Substitutions in a minibinder against ribosomal protein bS20

The target is small ribosomal subunit protein bS20.

Target sequence: MANIKSQKKRILTNAKAAERNRAVRSELKTRVKTATASAGSEDDSSMRLAMSKIDRAVSKGVLHKNTAARKKSRLMQKINAGS

Starting binder sequence: PPSPLELYLEGQGDEILEDIVEAVDAGDSPKDVKDIVANYLAMPEDVAAAIRGAKSADEAVRILADFYRENGIDDPEFLRKVLEALSRNFRLHQ

Backbone model:
Amino acid sequence: MANIKSQKKRILTNAKAAERNRAVRSELKTRVKTATASAGSEDDSSMRLAMSKIDRAVSKGVLHKNTAARKKSRLMQKINAGS
Amino acid sequence: PPSPLELYLEGQGDEILEDIVEAVDAGDSPKDVKDIVANYLAMPEDVAAAIRGAKSADEAVRILADFYRENGIDDPEFLRKVLEALSRNFRLHQ
């Protein structure tokens, strides 16, 4: 049975973590969408940025390394299919 | 207004569940699938460590359910689907 002060601190800590994760996942979604839309282009900068952001999400602890590997593999497949 | 945690879980829950199910279908170990659950749900380190140490799917989901209840989040369908995925994962890796 936690006291009121301890509960308030956990709620604020949980809120901070949620905002961080949401921002990271939202940017990831945008970068993957942009990279997919650019499939078949000679400019691969959108794909490189998406791959980098997936890797950074692992470093930030927002994605698991196995999930990141699968997301990168699917992105590559979509880009190859569009070419 | 809903808390940032509620907004995150409400907005990301389907994608998070999809990632959990994908990991189970890929044959990831129970350790790795518990790590995925612990990483994705924006939980404090003590809750995350408890989930990683769980010896069963039921124990892991009880810890998750307690976290949801402590934060005022009521999503029994999500918890049931996580339980189903983790139960299948543990069974496949007996």

All structures and effects on binding described here are computed rather than measured.

The first candidate puts N39T+F67Q into the starting binder, our initial template. Binder N39, in helix 2, only grazes target N21 and G61, while F67, in helix 4, grazes target N14. Which way is binding predicted to move?

Result: Sharply upward, and this candidate becomes the template. T39 rests against target L63, binder D35 gains a hydrogen bond to target H64, and Q67 still makes little contact. A compact, branched threonine may suit this target loop, though the two substitutions share the credit.

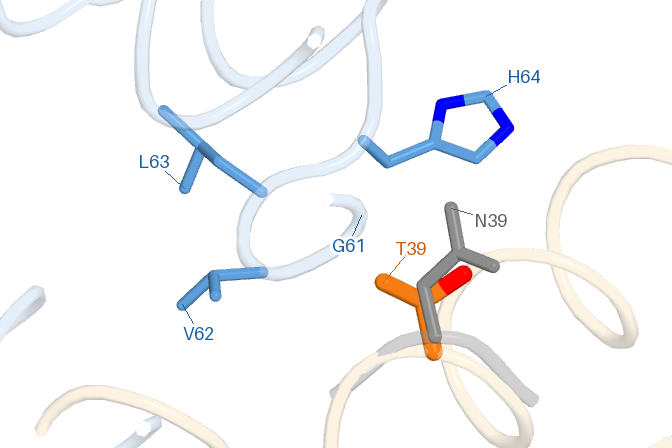
N39T beside target G61, V62, L63 and H64, with the old side chain gray, the new one orange and target residues blue. In every panel, a dashed line is a polar contact in that particular model; a bond that most other predictions lack is treated as absent in the text.

Binder E22 forms salt bridges with target R70 and R74, and loop residue P44 lies against target R10 and N14. Does E22Q+P44Y leave predicted affinity intact?

Result: No, it drops steeply, and the template stays. Q22 offers only a hydrogen bond to target R74. Y44 keeps the proline's partners, but binder P4 and L5 lose their contacts. Removing a charge beside two arginines could be costly, as could loosening the loop.

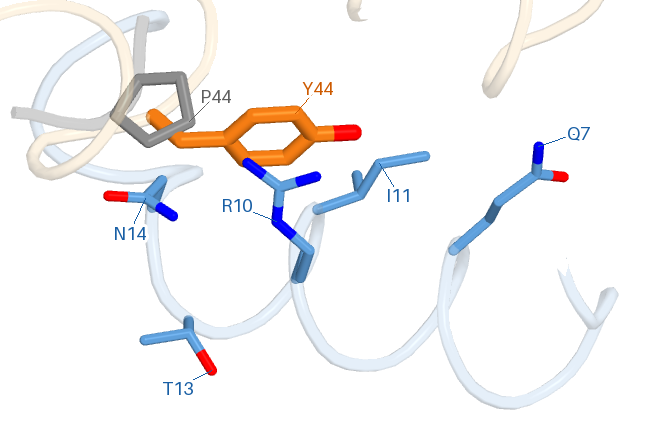
P44Y with target Q7, R10, I11, T13 and N14.

Binder L7 touches target R22, while loop residue D28 hydrogen bonds to target N66 and pairs with target R70. Is L7S+D28F expected to improve or spoil binding?

Result: It is predicted to spoil it badly. No reliable bound arrangement emerges, so there are no new contacts to explain the loss or to show which substitution is responsible.

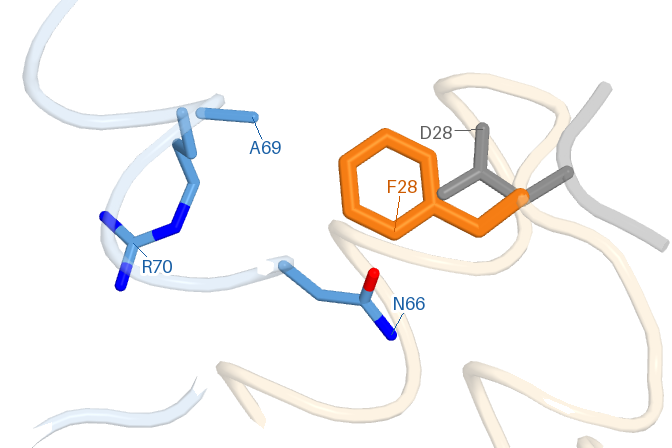
D28F near target N66, A69 and R70.

Binder T39 sits against target L63, and M43, in the following loop, against target N14, A17 and A18. If the template acquires T39F+M43P, where does modelled binding go?

Result: Far downward. F39 spreads across target G61 through H64, but P43 only skims target N14, and binder P4, L5 and Y8 each lose a contact. The large ring may disturb how the binder sits, or proline may distort the loop.

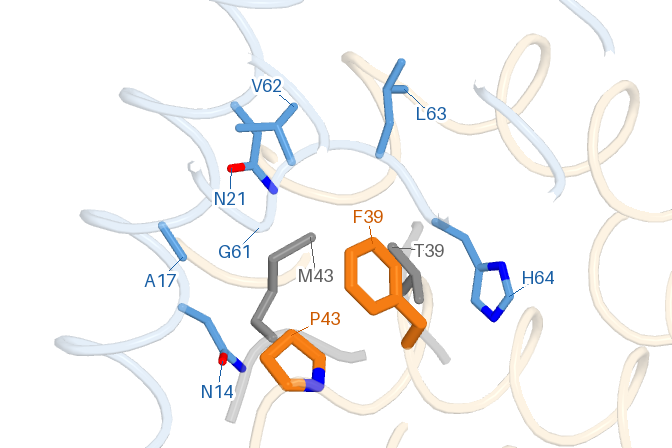
T39F+M43P with target N14, A17, N21 and G61 through H64.

In the binder's helix 1, I16 has only glancing contact with target R25, as A23 does with target R70. Does predicted affinity survive I16R+A23Q?

Result: No, it falls heavily, and the binder cannot be placed with confidence. One possible cause is that arginine brings positive charge close to target R25. Either substitution could also upset the binder's own packing.

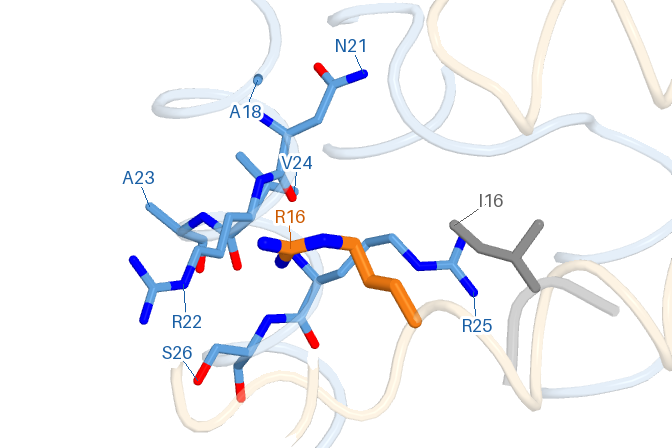
I16R laid onto the template's pose, near target N21, R22, R25 and S26.

Binder Y8 lies across target A18, N21, R22 and R25, and I36 leans on target H64. Does Y8M+I36T help or hurt computed binding?

Result: It seems to do neither, so the template is kept. M8 holds on to target A18 and R22, and T36 still meets target H64. Methionine's flexible, nonpolar chain apparently supplies enough of the packing that the ring provides.

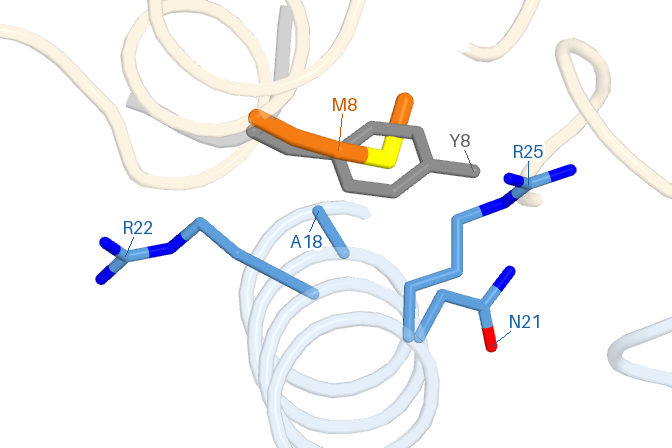
Y8M against target A18, N21, R22 and R25.

Binder T39 contacts target L63, while E70, in helix 4, touches target Q7 and forms a salt bridge with target R10. In which direction would T39H+E70D push predicted binding?

Result: Strongly downward. H39 presses against the target loop and hydrogen bonds to its G61 backbone, while D70 has no lasting contact. The binder shifts, and its P4, L5 and Y8 lose the same contacts as in the phenylalanine candidate. That repetition suggests a ring is too bulky at position 39.

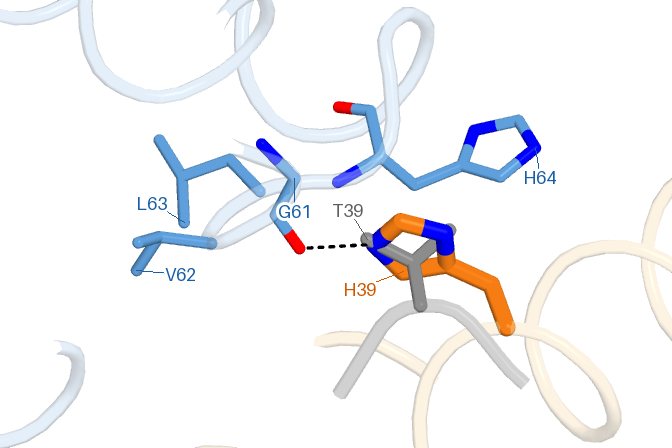
T39H beside target G61, V62, L63 and H64.

Binder L5 rests on target A18, and E70 engages target Q7 and R10. Is predicted affinity preserved with L5K+E70A?

Result: Yes, it is about the same, and the template is unchanged. Neither new residue holds a steady contact, but binder L7 reaches target A15 and E19, and binder E10 pairs with target R22. The E70 salt bridge looks dispensable, which casts more suspicion on histidine in the previous candidate.

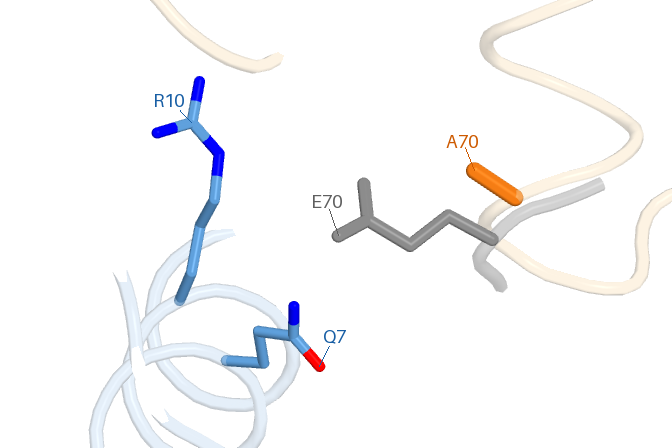
E70A with target Q7 and R10.

Binder G11 hardly reaches target K29. Binder Y40 lies against target L63, H64 and T67, hydrogen bonding to T67 and the H64 backbone. Would G11E+Y40E tend to improve or spoil modelled binding?

Result: It tends to improve it, and this candidate becomes the template, retaining N39T+F67Q. E11 forms a salt bridge with target R22. E40 forms another with target R25 and keeps both of the tyrosine's hydrogen bonds. Matching two arginines with acids plausibly explains the gain, although neither substitution is tested alone.

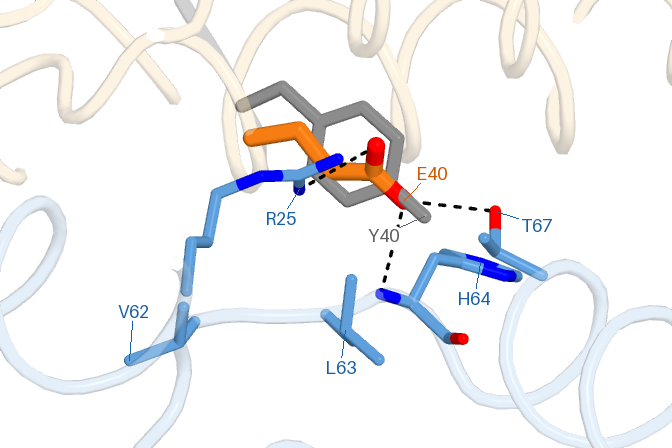
Y40E among target R25, V62, L63, H64 and T67.

In the binder's loops, D28 engages target N66 and R70, and P44 meets target R10 and N14. Where would D28L+P44S take predicted binding?

Result: A long way down, with no trustworthy model of the complex to inspect. Both replacements of P44 so far accompany large losses, hinting that its rigid ring matters, but this pair cannot separate that from the change at D28.

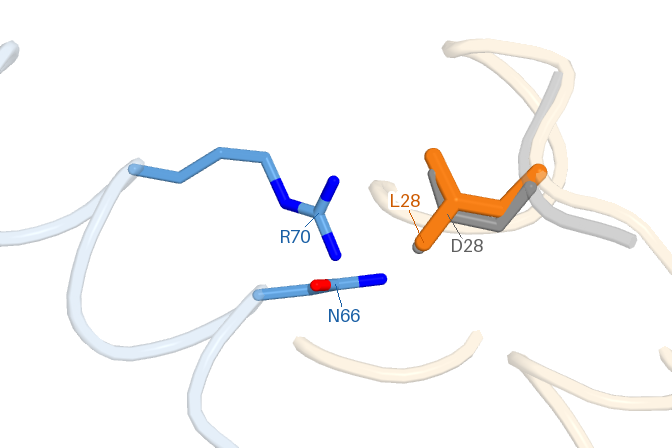
D28L laid onto the template's pose, beside target N66 and R70.

Binder P4 contacts target A15 and E19, and Y8 spans target A18, N21, R22 and R25. Does P4A+Y8I leave computed affinity intact?

Result: Yes, it holds roughly level, and the template stays. A4 meets target A18 and E19, while I8 keeps target A18 and R22, just as methionine does. This end of helix 1 seems to accept several nonpolar shapes.

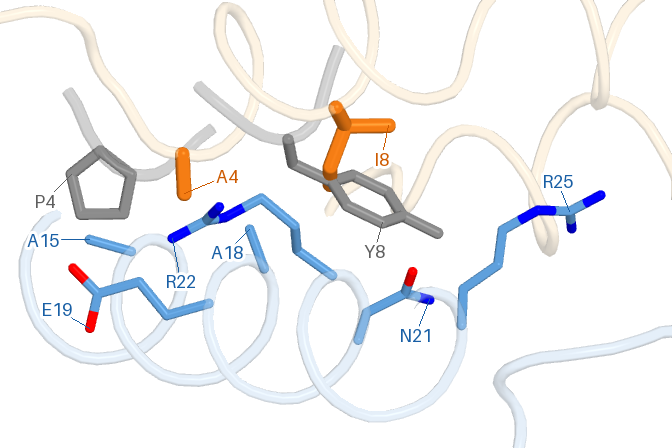
P4A+Y8I along target A15, A18, E19, N21, R22 and R25.

Binder I16 brushes target R25, and D35 rests against target H64. Is I16L+D35N good or bad for predicted binding?

Result: Apparently neither, and it is not carried forward. L16 makes fuller contact with target R25, while N35 eases away from target H64. Both substitutions roughly conserve size, and leucine keeps position 16 hydrophobic, which may be why they are tolerated.

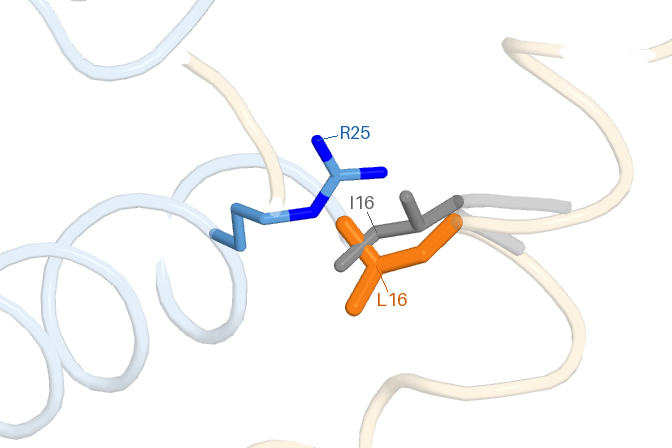
I16L next to target R25.

Binder P4 sits against target A15 and E19, while E70 touches target Q7 and pairs with target R10. If the template takes on P4Q+E70N, how does predicted binding move?

Result: Probably nowhere, so the template stands. Q4 keeps the proline's partners, and N70 trades the salt bridge for a hydrogen bond to target Q7. Position 4 appears to accept a polar residue too, and position 70 again seems to need no charge.

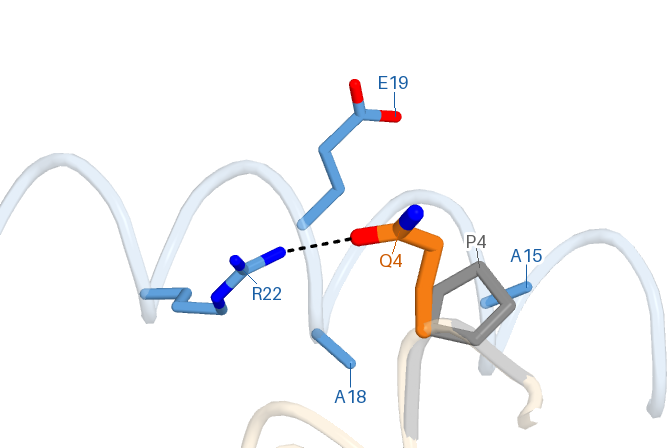
P4Q near target A15, A18, E19 and R22.

Binder Q12 lies against target R25 and hydrogen bonds to target K29, while M43 only grazes target N14 in this template. Does modelled affinity hold with Q12H+M43L?

Result: Yes, it is essentially unchanged, as is the template. H12 touches target R22, R25 and S26, hydrogen bonding to S26 and the R22 backbone, and L43 remains marginal. The new bonds may simply offset those given up, including one between binder Q67 and target N14.

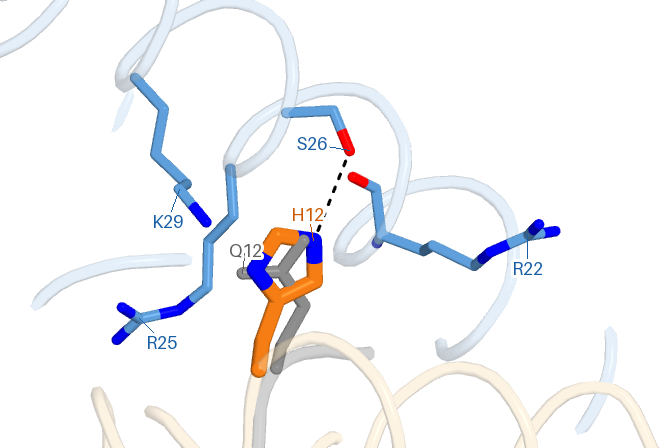
Q12H with target R22, R25, S26 and K29.

Binder E15 forms a salt bridge with target K29, and M43 skims target N14. Should we expect E15T+M43L to strengthen or weaken binding?

Result: Neither, by prediction, and the template is retained. T15 makes only faint contacts, L43 adds little, and binder A42 gains target A18 and N21. A salt bridge can be worth little when water competes for both charges, which may be the case here.

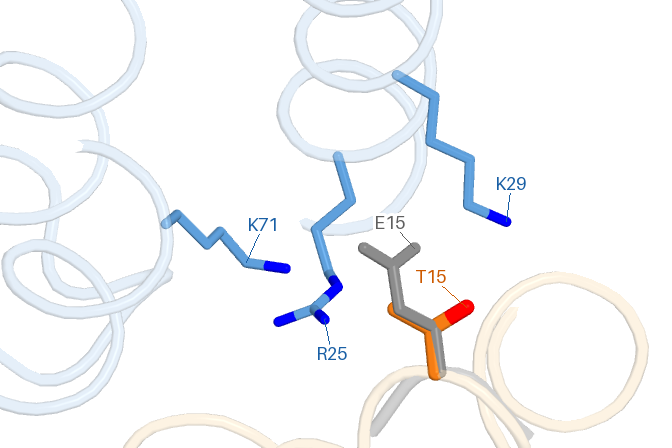
E15T near target R25, K29 and K71.

Binder D35 touches target H64. Binder A42 rests on target A17, and its backbone hydrogen bonds to target N14. Which way would D35S+A42Q send computed binding?

Result: Downward. S35 hydrogen bonds to target H64 and Q42 to target N21, but binder D46 loses its salt bridge to target R10, and binder Q67 its hydrogen bond to target N14. Since D35N is tolerated, the likelier cause is that the longer glutamine unsettles the loop, though serine is not ruled out.

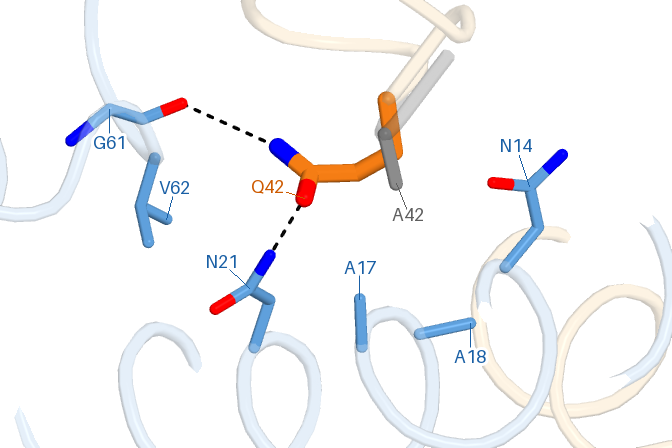
A42Q among target N14, A17, A18, N21, G61 and V62.

Binder E40 pairs with target R25, touches target L63 and hydrogen bonds to target H64 and T67, while E70 engages target Q7 and R10. Does E40D+E70D keep predicted affinity intact?

Result: Yes, it stays about level, and the template remains. The shorter D40 loses the salt bridge but keeps both hydrogen bonds, suggesting that the bridge is optional. D70 contacts target Q7 and I11, and its tolerance here further implicates histidine in T39H+E70D.

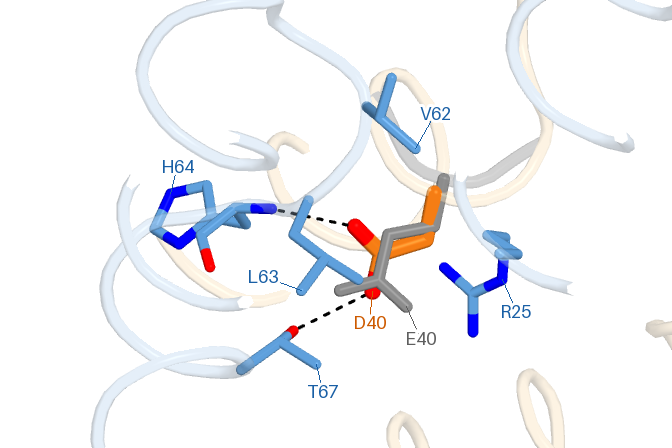
E40D with target R25, V62, L63, H64 and T67.

Binder Y8 covers target A18, N21, R22 and R25, and D28 bonds with target N66 and R70. Does Y8M+D28L tend to improve or spoil predicted binding?

Result: It seems to do neither, leaving the template in place. M8 again holds target A18 and R22, and L28 settles against target N66 with no salt bridge. Aspartate therefore looks replaceable here, pointing toward P44S, or the combination, as the trouble in D28L+P44S.

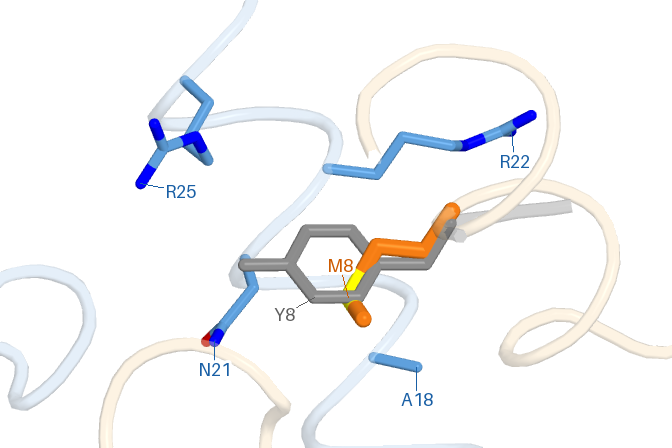
Y8M beside target A18, N21, R22 and R25.

Binder I16 lightly touches target R25, and E22 bridges to target R70 and R74. With I16D+E22A, where is binding expected to go?

Result: Downward, most likely. D16 gains no salt bridge to target R25, A22 gives up both of its own, and binder P4, L5 and L7 each lose a contact. The missing acid could be responsible, as could a charge at the formerly hydrophobic position 16.

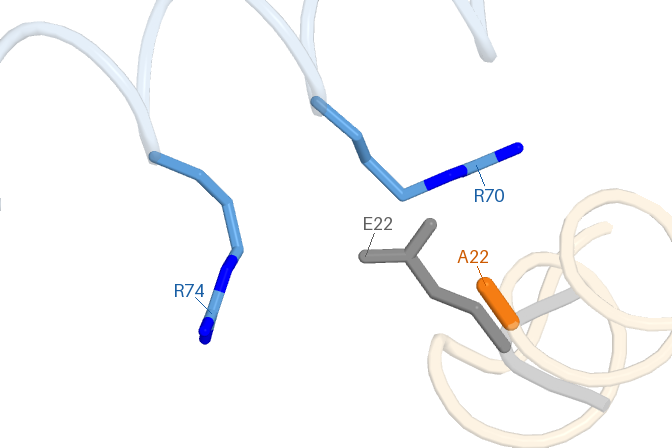
E22A facing target R70 and R74.

The best design in the series carries G11E+N39T+Y40E+F67Q. It is predicted to bind far better than the start, with a confidently modelled interface.

Final binder sequence: PPSPLELYLEEQGDEILEDIVEAVDAGDSPKDVKDIVATELAMPEDVAAAIRGAKSADEAVRILADQYRENGIDDPEFLRKVLEALSRNFRLHQ

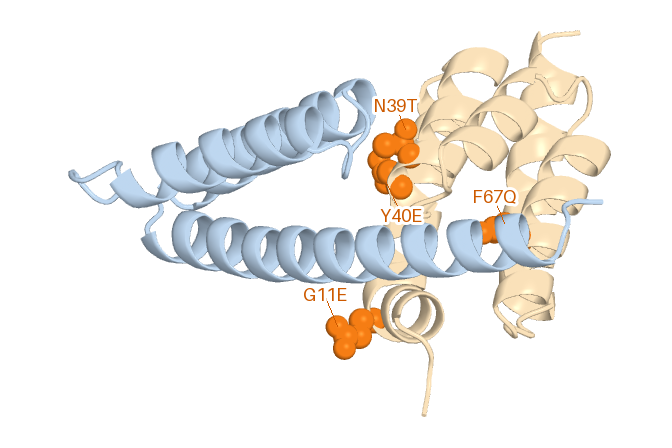
The whole final complex, with the target pale blue, the binder pale orange and the side chains that differ from the start as orange spheres.

Against this positively charged target, the predictions favor an acidic face on binder helix 1: E11 for target R22, D19 for target R25 and K71, and E22 for target R70 and R74. D19 is never varied, so its role rests on contacts alone. At the target loop from G61 to H64, they favor a compact threonine at binder position 39 and an acid at 40 that can hydrogen bond to target T67 and the H64 backbone. Near target R10, N14 and A17, they favor a binder loop with a small A42 and a rigid P44, supported by the acidic D46 and polar Q67.

Binder position 8 does well with any tested side chain that covers target A18 and R22, and position 16 with isoleucine or leucine. Positions 4, 5, 12, 15 and 70 tolerate the alternatives seen in the neutral candidates. The predictions disfavor rings at 39, charge at 16, proline at 43, glutamine at 42, the pair L7S+D28F, and the loss of E22 or P44. Because every candidate carries two substitutions, each preference for a single position remains an inference.